The target is the spore cortex-lytic protein of an Oscillospiraceae bacterium.

Target sequence: MAEQGFITARVFSTDAQLPIEGANVTISQPSQNGTQLLASRLTDRNGNISPIAVDTPDRSESLQAGTPAPFTLVDITVDYPGYERILVENAQVFSGIVTQQNLVLIPLQERPQAWNLTEIFQVSAQNL

Starting minibinder sequence: DEERKMRAVLAFLMTYIWHLKQQKKAASEDDEDEKAALGFIIYLIREIAEEIEYSGDFSERTLRALSELFRENGLKTFADLLDDLIEEVFQ

Folding the sequences together gives this model.
């Protein structure tokens, strides 16, 4: 039987723990074609997302000793206009476990408007 | 709030541009046709995002057209997730 683990996230903007509503949290995995998107969620008024279910290996298919707890690796991105992208690589998701990510977004270096979305998307803290 | 919805759409488009650029990097080693198609889609998403940011106006029709473009180009997961966003924002 297939097993599942879960990812939750809580997104804040500053040291004052101010939640960010409307940040896009995306779960992905590497693939032959670069990246496979699995899910995307917007943060709510408290900076939380609905839990994302991630398929994990089914431990029942291996009855032998030495099999580690099943997990799956995912990458997590967080985007919000005017803030540096967060990328968490190789986050482990374990069967039956809810893993919470506490993520703090850092404002991009002072540009009064985000008029160059291409450059901003590619470079966190770009010296623009 | 309309500003919050606009920011959510922009955040979503920022994410899509980044992921499509990763796919384009992987494709650029082997397939010029796929690279060109991804480049065009990235260009369109940037134009949409810039228009939304400039005008403050965004339409369900434009986003649904983008979703269909994703499906036509074999980007089913991008289309599905965008459809979910559209339902959340415009419902």
């Amino acid at each position: 039987m297939a097993e599942q683990g879960f990812i939750t996230a809580r997104v804040f903007s500053t040291d004052a723990q101010l939640p960010i509503e409307g940040a896009n949290v995306t779960i992905s995995q590497p693939s032959q074609n670069g990246t496979q998107l699995l899910a995307s969620r917007l943060t709510d008024r408290n900076g939380n997302i609905s839990p994302i279910a991630v398929d994990t290996p089914d431990r029942s298919e291996s009855l032998q000793a030495g099999t580690p707890a099943p997990f799956t690796l995912v990458d997590i991105t967080v985007d919000y206009p005017g803030y540096e992208r967060i990328l968490v690589e190789n986050a482990q998701v374990f069967s039956g476990i809810v893993t919470q990510q506490n993520l703090v977004l850092i404002p991009l270096q002072e540009r009064p408007q985000a008029w160059n979305l291409t450059e901003i998307f590619q470079v966190s803290a770009q010296n623009l | 709030d309309e500003e919050r919805k606009m920011r959510a759409v922009l955040a979503f488009l920022m994410t899509y541009i980044w992921h499509l650029k990763q796919q384009k990097k992987a494709a650029s080693e082997d397939d010029e046709d796929e690279k060109a198609a991804l480049g065009f889609i990235i260009y369109l998403i940037r134009e949409i995002a810039e228009e939304i940011e400039y005008s403050g106006d965004f339409s369900e029709r434009t986003l649904r057209a983008l979703s269909e473009l994703f499906r036509e180009n074999g980007l089913k997961t991008f289309a599905d997730l965008l459809d979910d966003l559209i339902e959340e924002v415009f419902q």

Nothing here comes from measurement: every structure and every effect on binding is a computed prediction.

## Design 1: M14→V

Is M14→V in the binder a gain or a loss against the starting design, our first reference? A large predicted loss. From helix 1, M14 lies against target D79, Y80, P81 and F121 and makes a backbone hydrogen bond with target R85. Valine only grazes D79 and R85. Its short, branched side chain probably cannot fill the space that flexible methionine reaches. M14 stays.

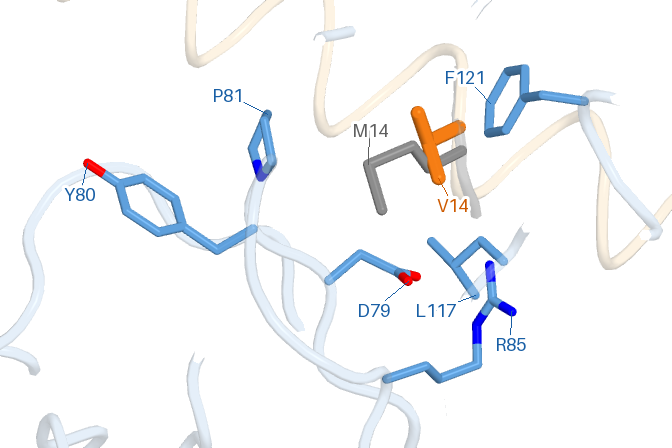
Binder M14→V, with the old side chain in gray, the new one in orange, and target residues including D79, Y80, P81 and F121 in blue. In every panel, a dashed line is a polar contact in that particular model; the text counts only contacts that most of the models share.

## Design 2: F12→N

Is F12→N an improvement over the reference? Yes, binding is predicted to improve. Phenylalanine on helix 1 only brushes target N24 and S40, whereas asparagine sits against N24 and hydrogen-bonds to it. A smaller side chain may suit this spot better than a bulky ring. Binder H19 also gains a hydrogen bond to target T35. This design becomes the reference.

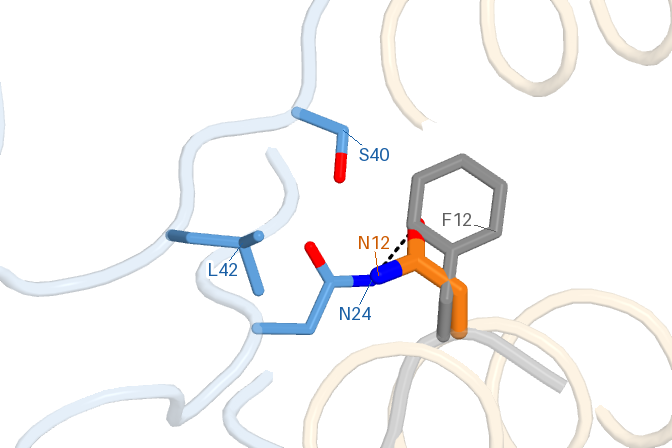
Binder F12→N beside target N24, S40 and L42.

## Design 3: Q23→M and L81→N

Would the binder bind better or worse after Q23→M and L81→N? Worse, according to the prediction. On helix 4, L81 rests on target L37, A39 and S40, and asparagine trades that packing for a hydrogen bond to S40. Binder M23 settles against target N33, while binder H19 loses its hydrogen bond to target T35. Lost hydrophobic contact at position 81 is a plausible cause, though neither mutation is tested alone. The reference is unchanged.

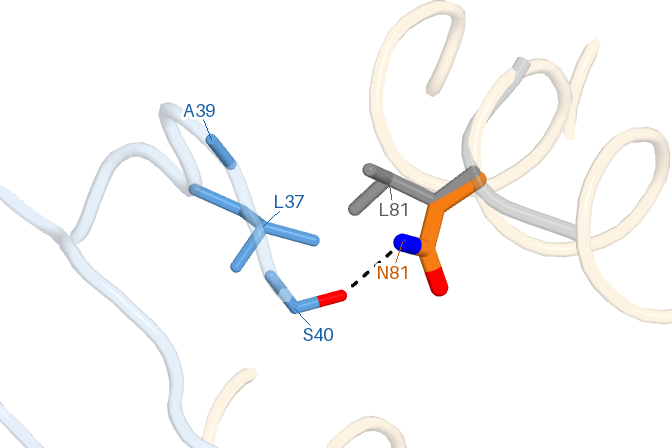
Binder L81→N beside target L37, A39 and S40.

## Design 4: Q23→M and V89→I

Would a design with Q23→M and V89→I outcompete the reference for the target? Yes, it is expected to. Like the glutamine before it, M23 only skims target N33, G34 and T35, and position 89 on helix 4 has no steady target contact with either side chain. Binder H19 gains packing against target T35, but the contacts do little to explain the result. Both mutations carry forward.

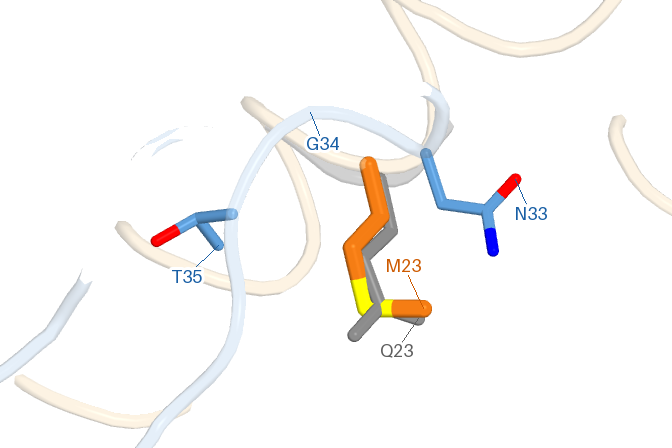
Binder Q23→M near target N33, G34 and T35.

## Design 5: R4→H, L10→M, R46→H and L81→S

True or false: together, R4→H, L10→M, R46→H and L81→S change binding very little. False; predicted binding deteriorates sharply, and the binder cannot be placed reliably on the target. In the reference, binder R4 forms a salt bridge with target E21, L10 touches target P81, R46 lies against target I120 and F121, and L81 covers target L37, A39 and S40. Mostly neutral histidine could forfeit the salt bridge, and serine the leucine's packing, but the effects cannot be separated. None of the mutations is kept.

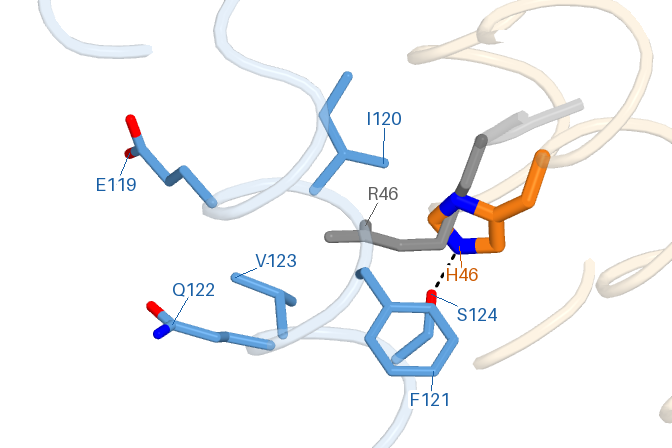
Binder R46→H near target E119, I120, F121 and Q122.

## Design 6: R7→V, N12→Q, K21→R and Y43→W

How does a design with R7→V, N12→Q, K21→R and Y43→W compare with the reference in affinity? It is predicted to fall far short, with no trustworthy bound arrangement. In the reference, binder R7 and N12 pack against and hydrogen-bond to target Y80 and N24, respectively, while binder K21 and Y43 make no lasting target contact. Valine cannot supply arginine's side-chain hydrogen bond, and glutamine may be too long for position 12, so those mutations are the likelier suspects. The reference stands.

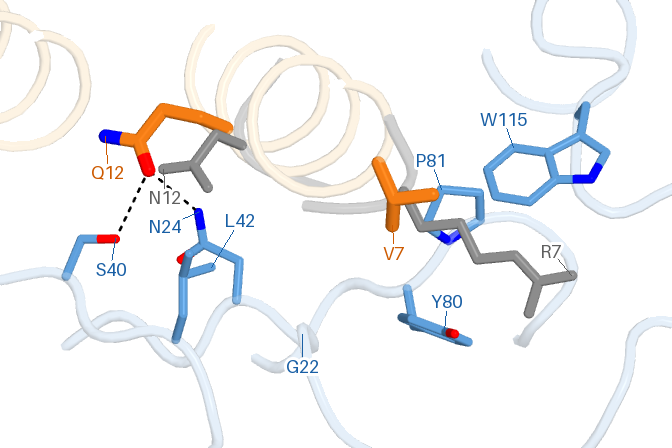
Binder R7→V and N12→Q with target residues including N24, L42, Y80 and P81.

## Design 7: A11→S

Is A11→S a gain or a loss for binding? A loss, as modelled. On helix 1, A11 lightly touches target G22, N24, D79, Y80 and P81. Serine adds hydrogen bonds to the backbone of G22 and D79 and presses against N24, but binder R7 and N12 lose their hydrogen bonds to target Y80 and N24. The new hydroxyl seems to gain its partners at its neighbours' expense. A11 stays.

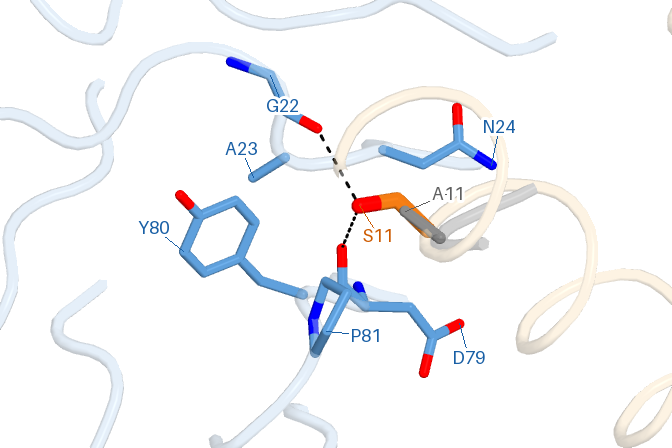
Binder A11→S among target G22, N24, D79 and Y80.

## Design 8: N12→V, L38→A, L85→D and E88→T

Do N12→V, L38→A, L85→D and E88→T improve on the reference? Yes, they give a predicted improvement, and the binder shifts on the target. Position 12 gives up its hydrogen bond to target N24 and instead packs against target L42. On helix 4, T88 also meets L42, which E88 only grazes, and D85 replaces leucine's faint contact with L42 by a hydrogen bond to target S40. Position 38 on helix 2 has no steady target contact either way.

Compact side chains around a hydrophobic leucine, with a carboxylate accepting a bond from the nearby serine, make a plausible match, although no single mutation can take the credit. In the shift, binder R7 loses its hydrogen bond to target Y80 and approaches the like charge of target R111. All four mutations enter the reference.

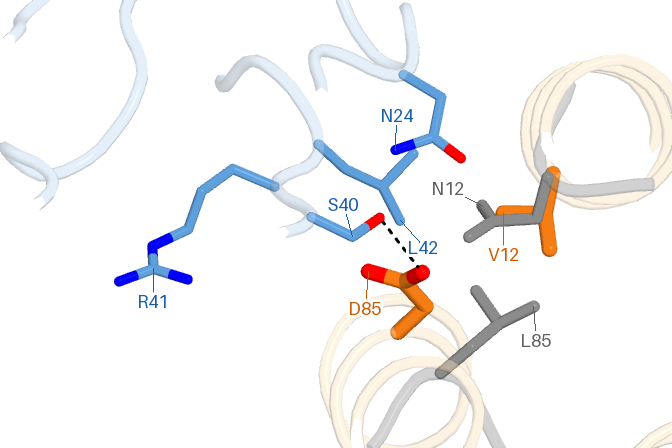
Binder N12→V and L85→D beside target N24, S40, R41 and L42.

## Design 9: W18→Y

Would the binder bind better or worse after W18→Y? Neither; predicted binding is similar. On helix 1, W18 lies against target T77, R85 and L87. Tyrosine keeps T77 and R85 but loses L87, suggesting that a smaller aromatic ring does most of the same job. The reference keeps W18.

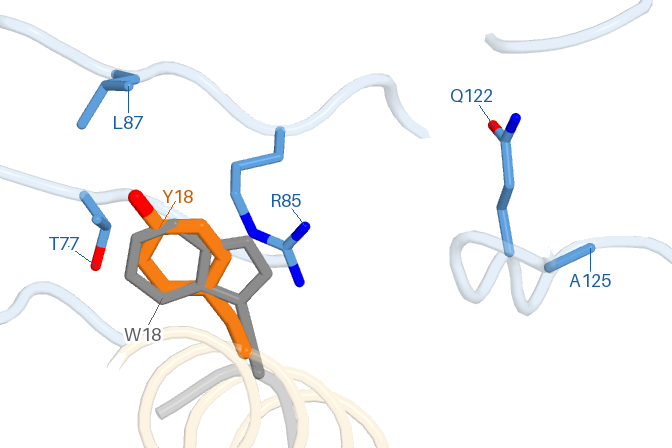
Binder W18→Y beside target T77, R85 and L87.

## Design 10: A11→S and W18→F

Would a design with A11→S and W18→F outcompete the reference? Probably not; they are predicted to be evenly matched. Like tyrosine, F18 keeps target T77 and R85 and loses L87. Binder S11 again bonds to the backbone of target G22 and D79. Serine may cost less now that position 12 has no hydrogen bond to lose, though its effect is not isolated here. Neither mutation is kept.

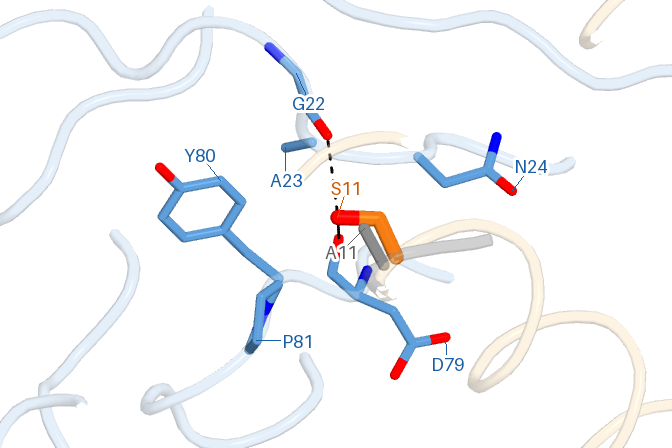
Binder A11→S among target G22, A23, N24 and D79.

## Design 11: R4→L and Q22→K

True or false: R4→L with Q22→K makes little difference to binding. False; computed binding is far worse, and no dependable complex emerges. Binder Q22 has no steady target partner in the reference, whereas R4, near the start of helix 1, pairs with the negative charge of target loop residue E21. Leucine cannot form that salt bridge, which is the likelier explanation, although the added lysine may contribute. Both mutations are dropped.

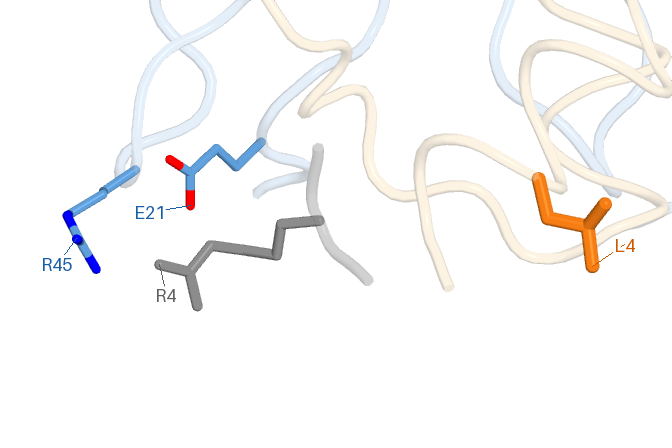
Binder R4→L, laid onto the reference's pose, near target E21 and R45.

## Design 12: W18→D

How does W18→D compare with the reference in affinity? Its predicted affinity falls far short, and its position on the target is uncertain. Aspartate is short and charged, without the broad face that tryptophan lays against target T77, R85 and L87. Since tyrosine and phenylalanine are tolerated, this site seems to need a sizeable packing surface more than a charge opposite to R85. W18 stays.

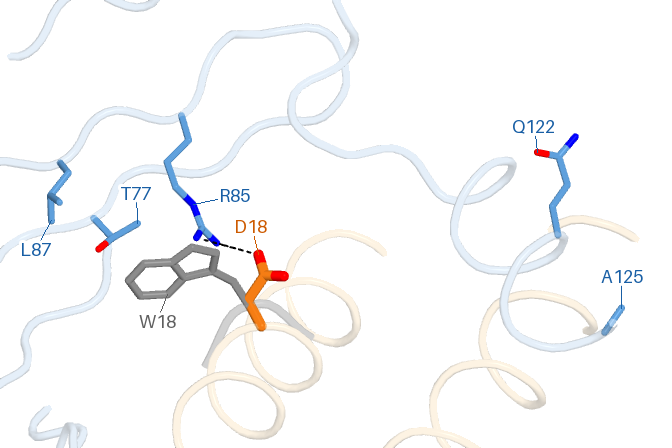
Binder W18→D near target T77, R85 and L87.

## Design 13: A11→S, Y16→F, A36→L and I89→V

Are A11→S, Y16→F, A36→L and I89→V together a gain or a loss? A large predicted loss, with no reliable placement of the binder. In the reference, binder Y16 only brushes target N24, L37 and S40, A36 has no stable target contact, and I89 now rests on target L42. Valine could weaken that packing and S11 could disturb its neighbours, but these contacts hardly explain so large a drop. The reference is unchanged.

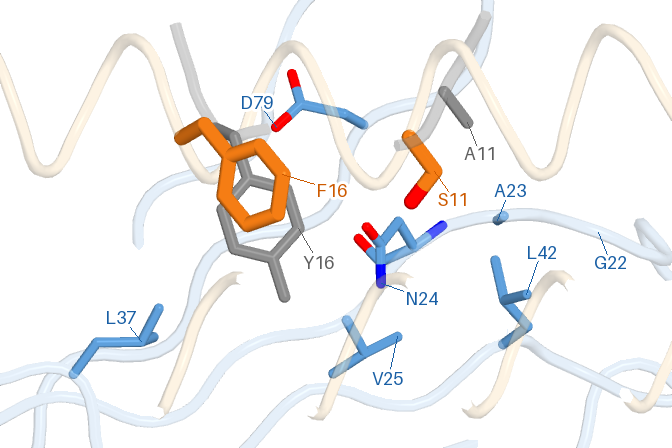
Binder A11→S and Y16→F, laid onto the reference's pose, near target G22, N24, L37 and D79.

## Design 14: R7→K and A11→S

Is R7→K with A11→S an improvement over the reference? No, it is predicted to be on par. Lysine preserves arginine's packing against target Y80 and P81 without the close approach to target R111, and S11 again bonds to the backbone of target G22 and D79. Meanwhile, binder K21, E50 and E53 lose their contacts with target Q122, W115 and A114, respectively. Gains and losses may cancel. Neither mutation carries forward.

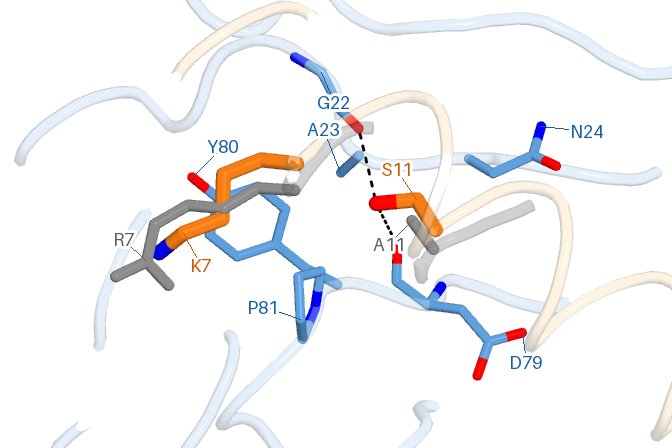
Binder R7→K and A11→S beside target G22, D79, Y80 and P81.

## Design 15: R46→K

Would the binder bind better or worse after R46→K? Neither; it is expected to bind about as well. On helix 2, R46 forms a salt bridge with target E119, while lysine finds no steady partner. That bridge may contribute little, or its loss may be offset because binder R7 no longer sits close to target R111. The reference keeps R46.

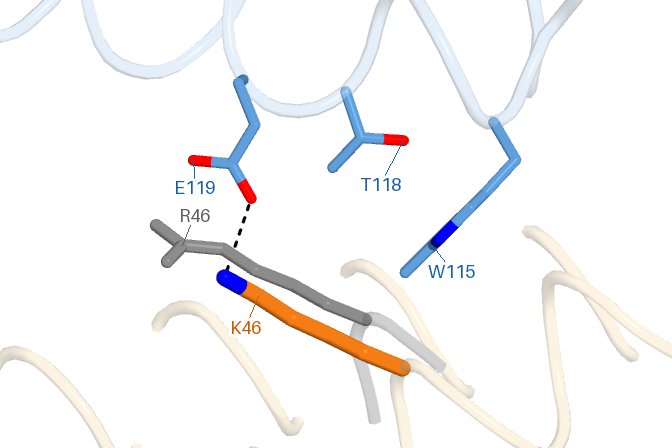
Binder R46→K near target W115, T118 and E119.

## Design 16: R4→W, K21→H, R46→N and E53→L

Would a design with R4→W, K21→H, R46→N and E53→L outcompete the reference? No, it is predicted to lose. The binder shifts, and W4 and N46 give up the salt bridges to target E21 and E119 without finding new partners. Binder position 21 moves from target Q122 to L128, and position 53 from target A114 to L117 and T118. The new packing apparently fails to make up for what is lost. Since design 15 tolerates losing the E119 bridge, R4→W is the stronger suspect of the two arginine mutations. The reference stands.

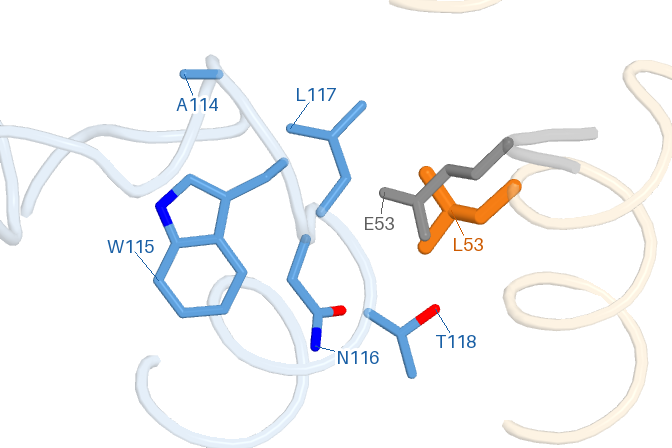
Binder E53→L beside target A114, W115, L117 and T118.

## Design 17: A11→S, T15→S, D85→K and I89→V

True or false: A11→S, T15→S, D85→K and I89→V leave binding much as it is. False; modelled binding deteriorates greatly, leaving no convincing bound structure. In the reference, binder T15 hydrogen-bonds to target N24 and D79, D85 bonds to target S40, and I89 touches target L42. S15 keeps threonine's hydroxyl but lacks its methyl group, K85 reverses the charge, V89 offers less surface, and S11 adds a hydroxyl near N24. Any of these could contribute, and none is kept.

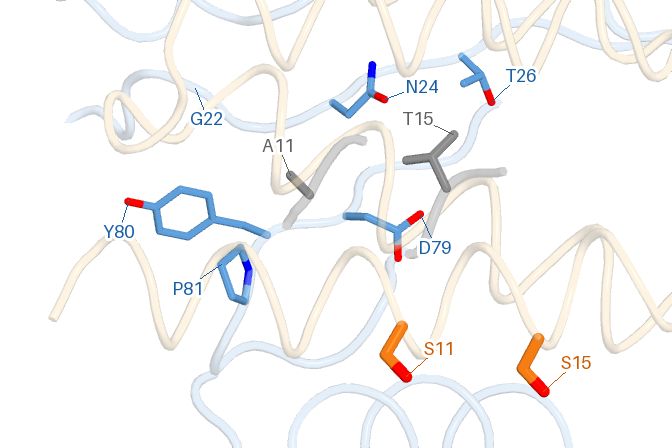
Binder T15→S and A11→S, laid onto the reference's pose, near target G22, N24, T26 and D79.

## What the predictions favor

The best design overall is design 8, which is predicted to bind far better than the start and has a confidently modelled interface. It differs from the start by F12→V, Q23→M, L38→A, L85→D, E88→T and V89→I.

Final sequence: DEERKMRAVLAVLMTYIWHLKQMKKAASEDDEDEKAAAGFIIYLIREIAEEIEYSGDFSERTLRALSELFRENGLKTFADLLDDDIETIFQ

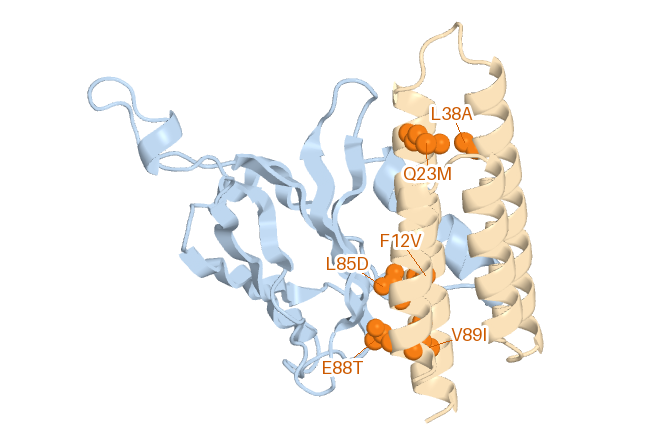
The final complex, with the target in pale blue, the binder in pale orange, and side chains that differ from the start as orange spheres.

Binder helix 1 carries most of the interface. There the predictions favor a long, flexible hydrophobic side chain at 14, against target Y80, P81 and F121, and an aromatic ring at 18, against target T77 and R85. At 12 they favor something smaller than phenylalanine: asparagine facing target N24 or, alongside the other mutations of design 8, valine facing target L42. Alanine suffices at 11, where no design with serine improves on its reference.

On weaker evidence from combined mutations, the predictions favor keeping binder R4 opposite target E21 and binder T15 bonded to target N24 and D79. On helix 4 they favor hydrophobic L81 against target L37 and A39, a hydrogen-bond acceptor at 85 for target S40, and T88 and I89 around target L42. Binder positions 7 and 46 appear to accept lysine in place of arginine.

The clearest things to avoid, as predicted, are a short, branched side chain at binder position 14 and a small, charged one at 18. Removing the positive charge at 4 or making 81 polar also looks risky, since every design that does either is predicted to bind worse.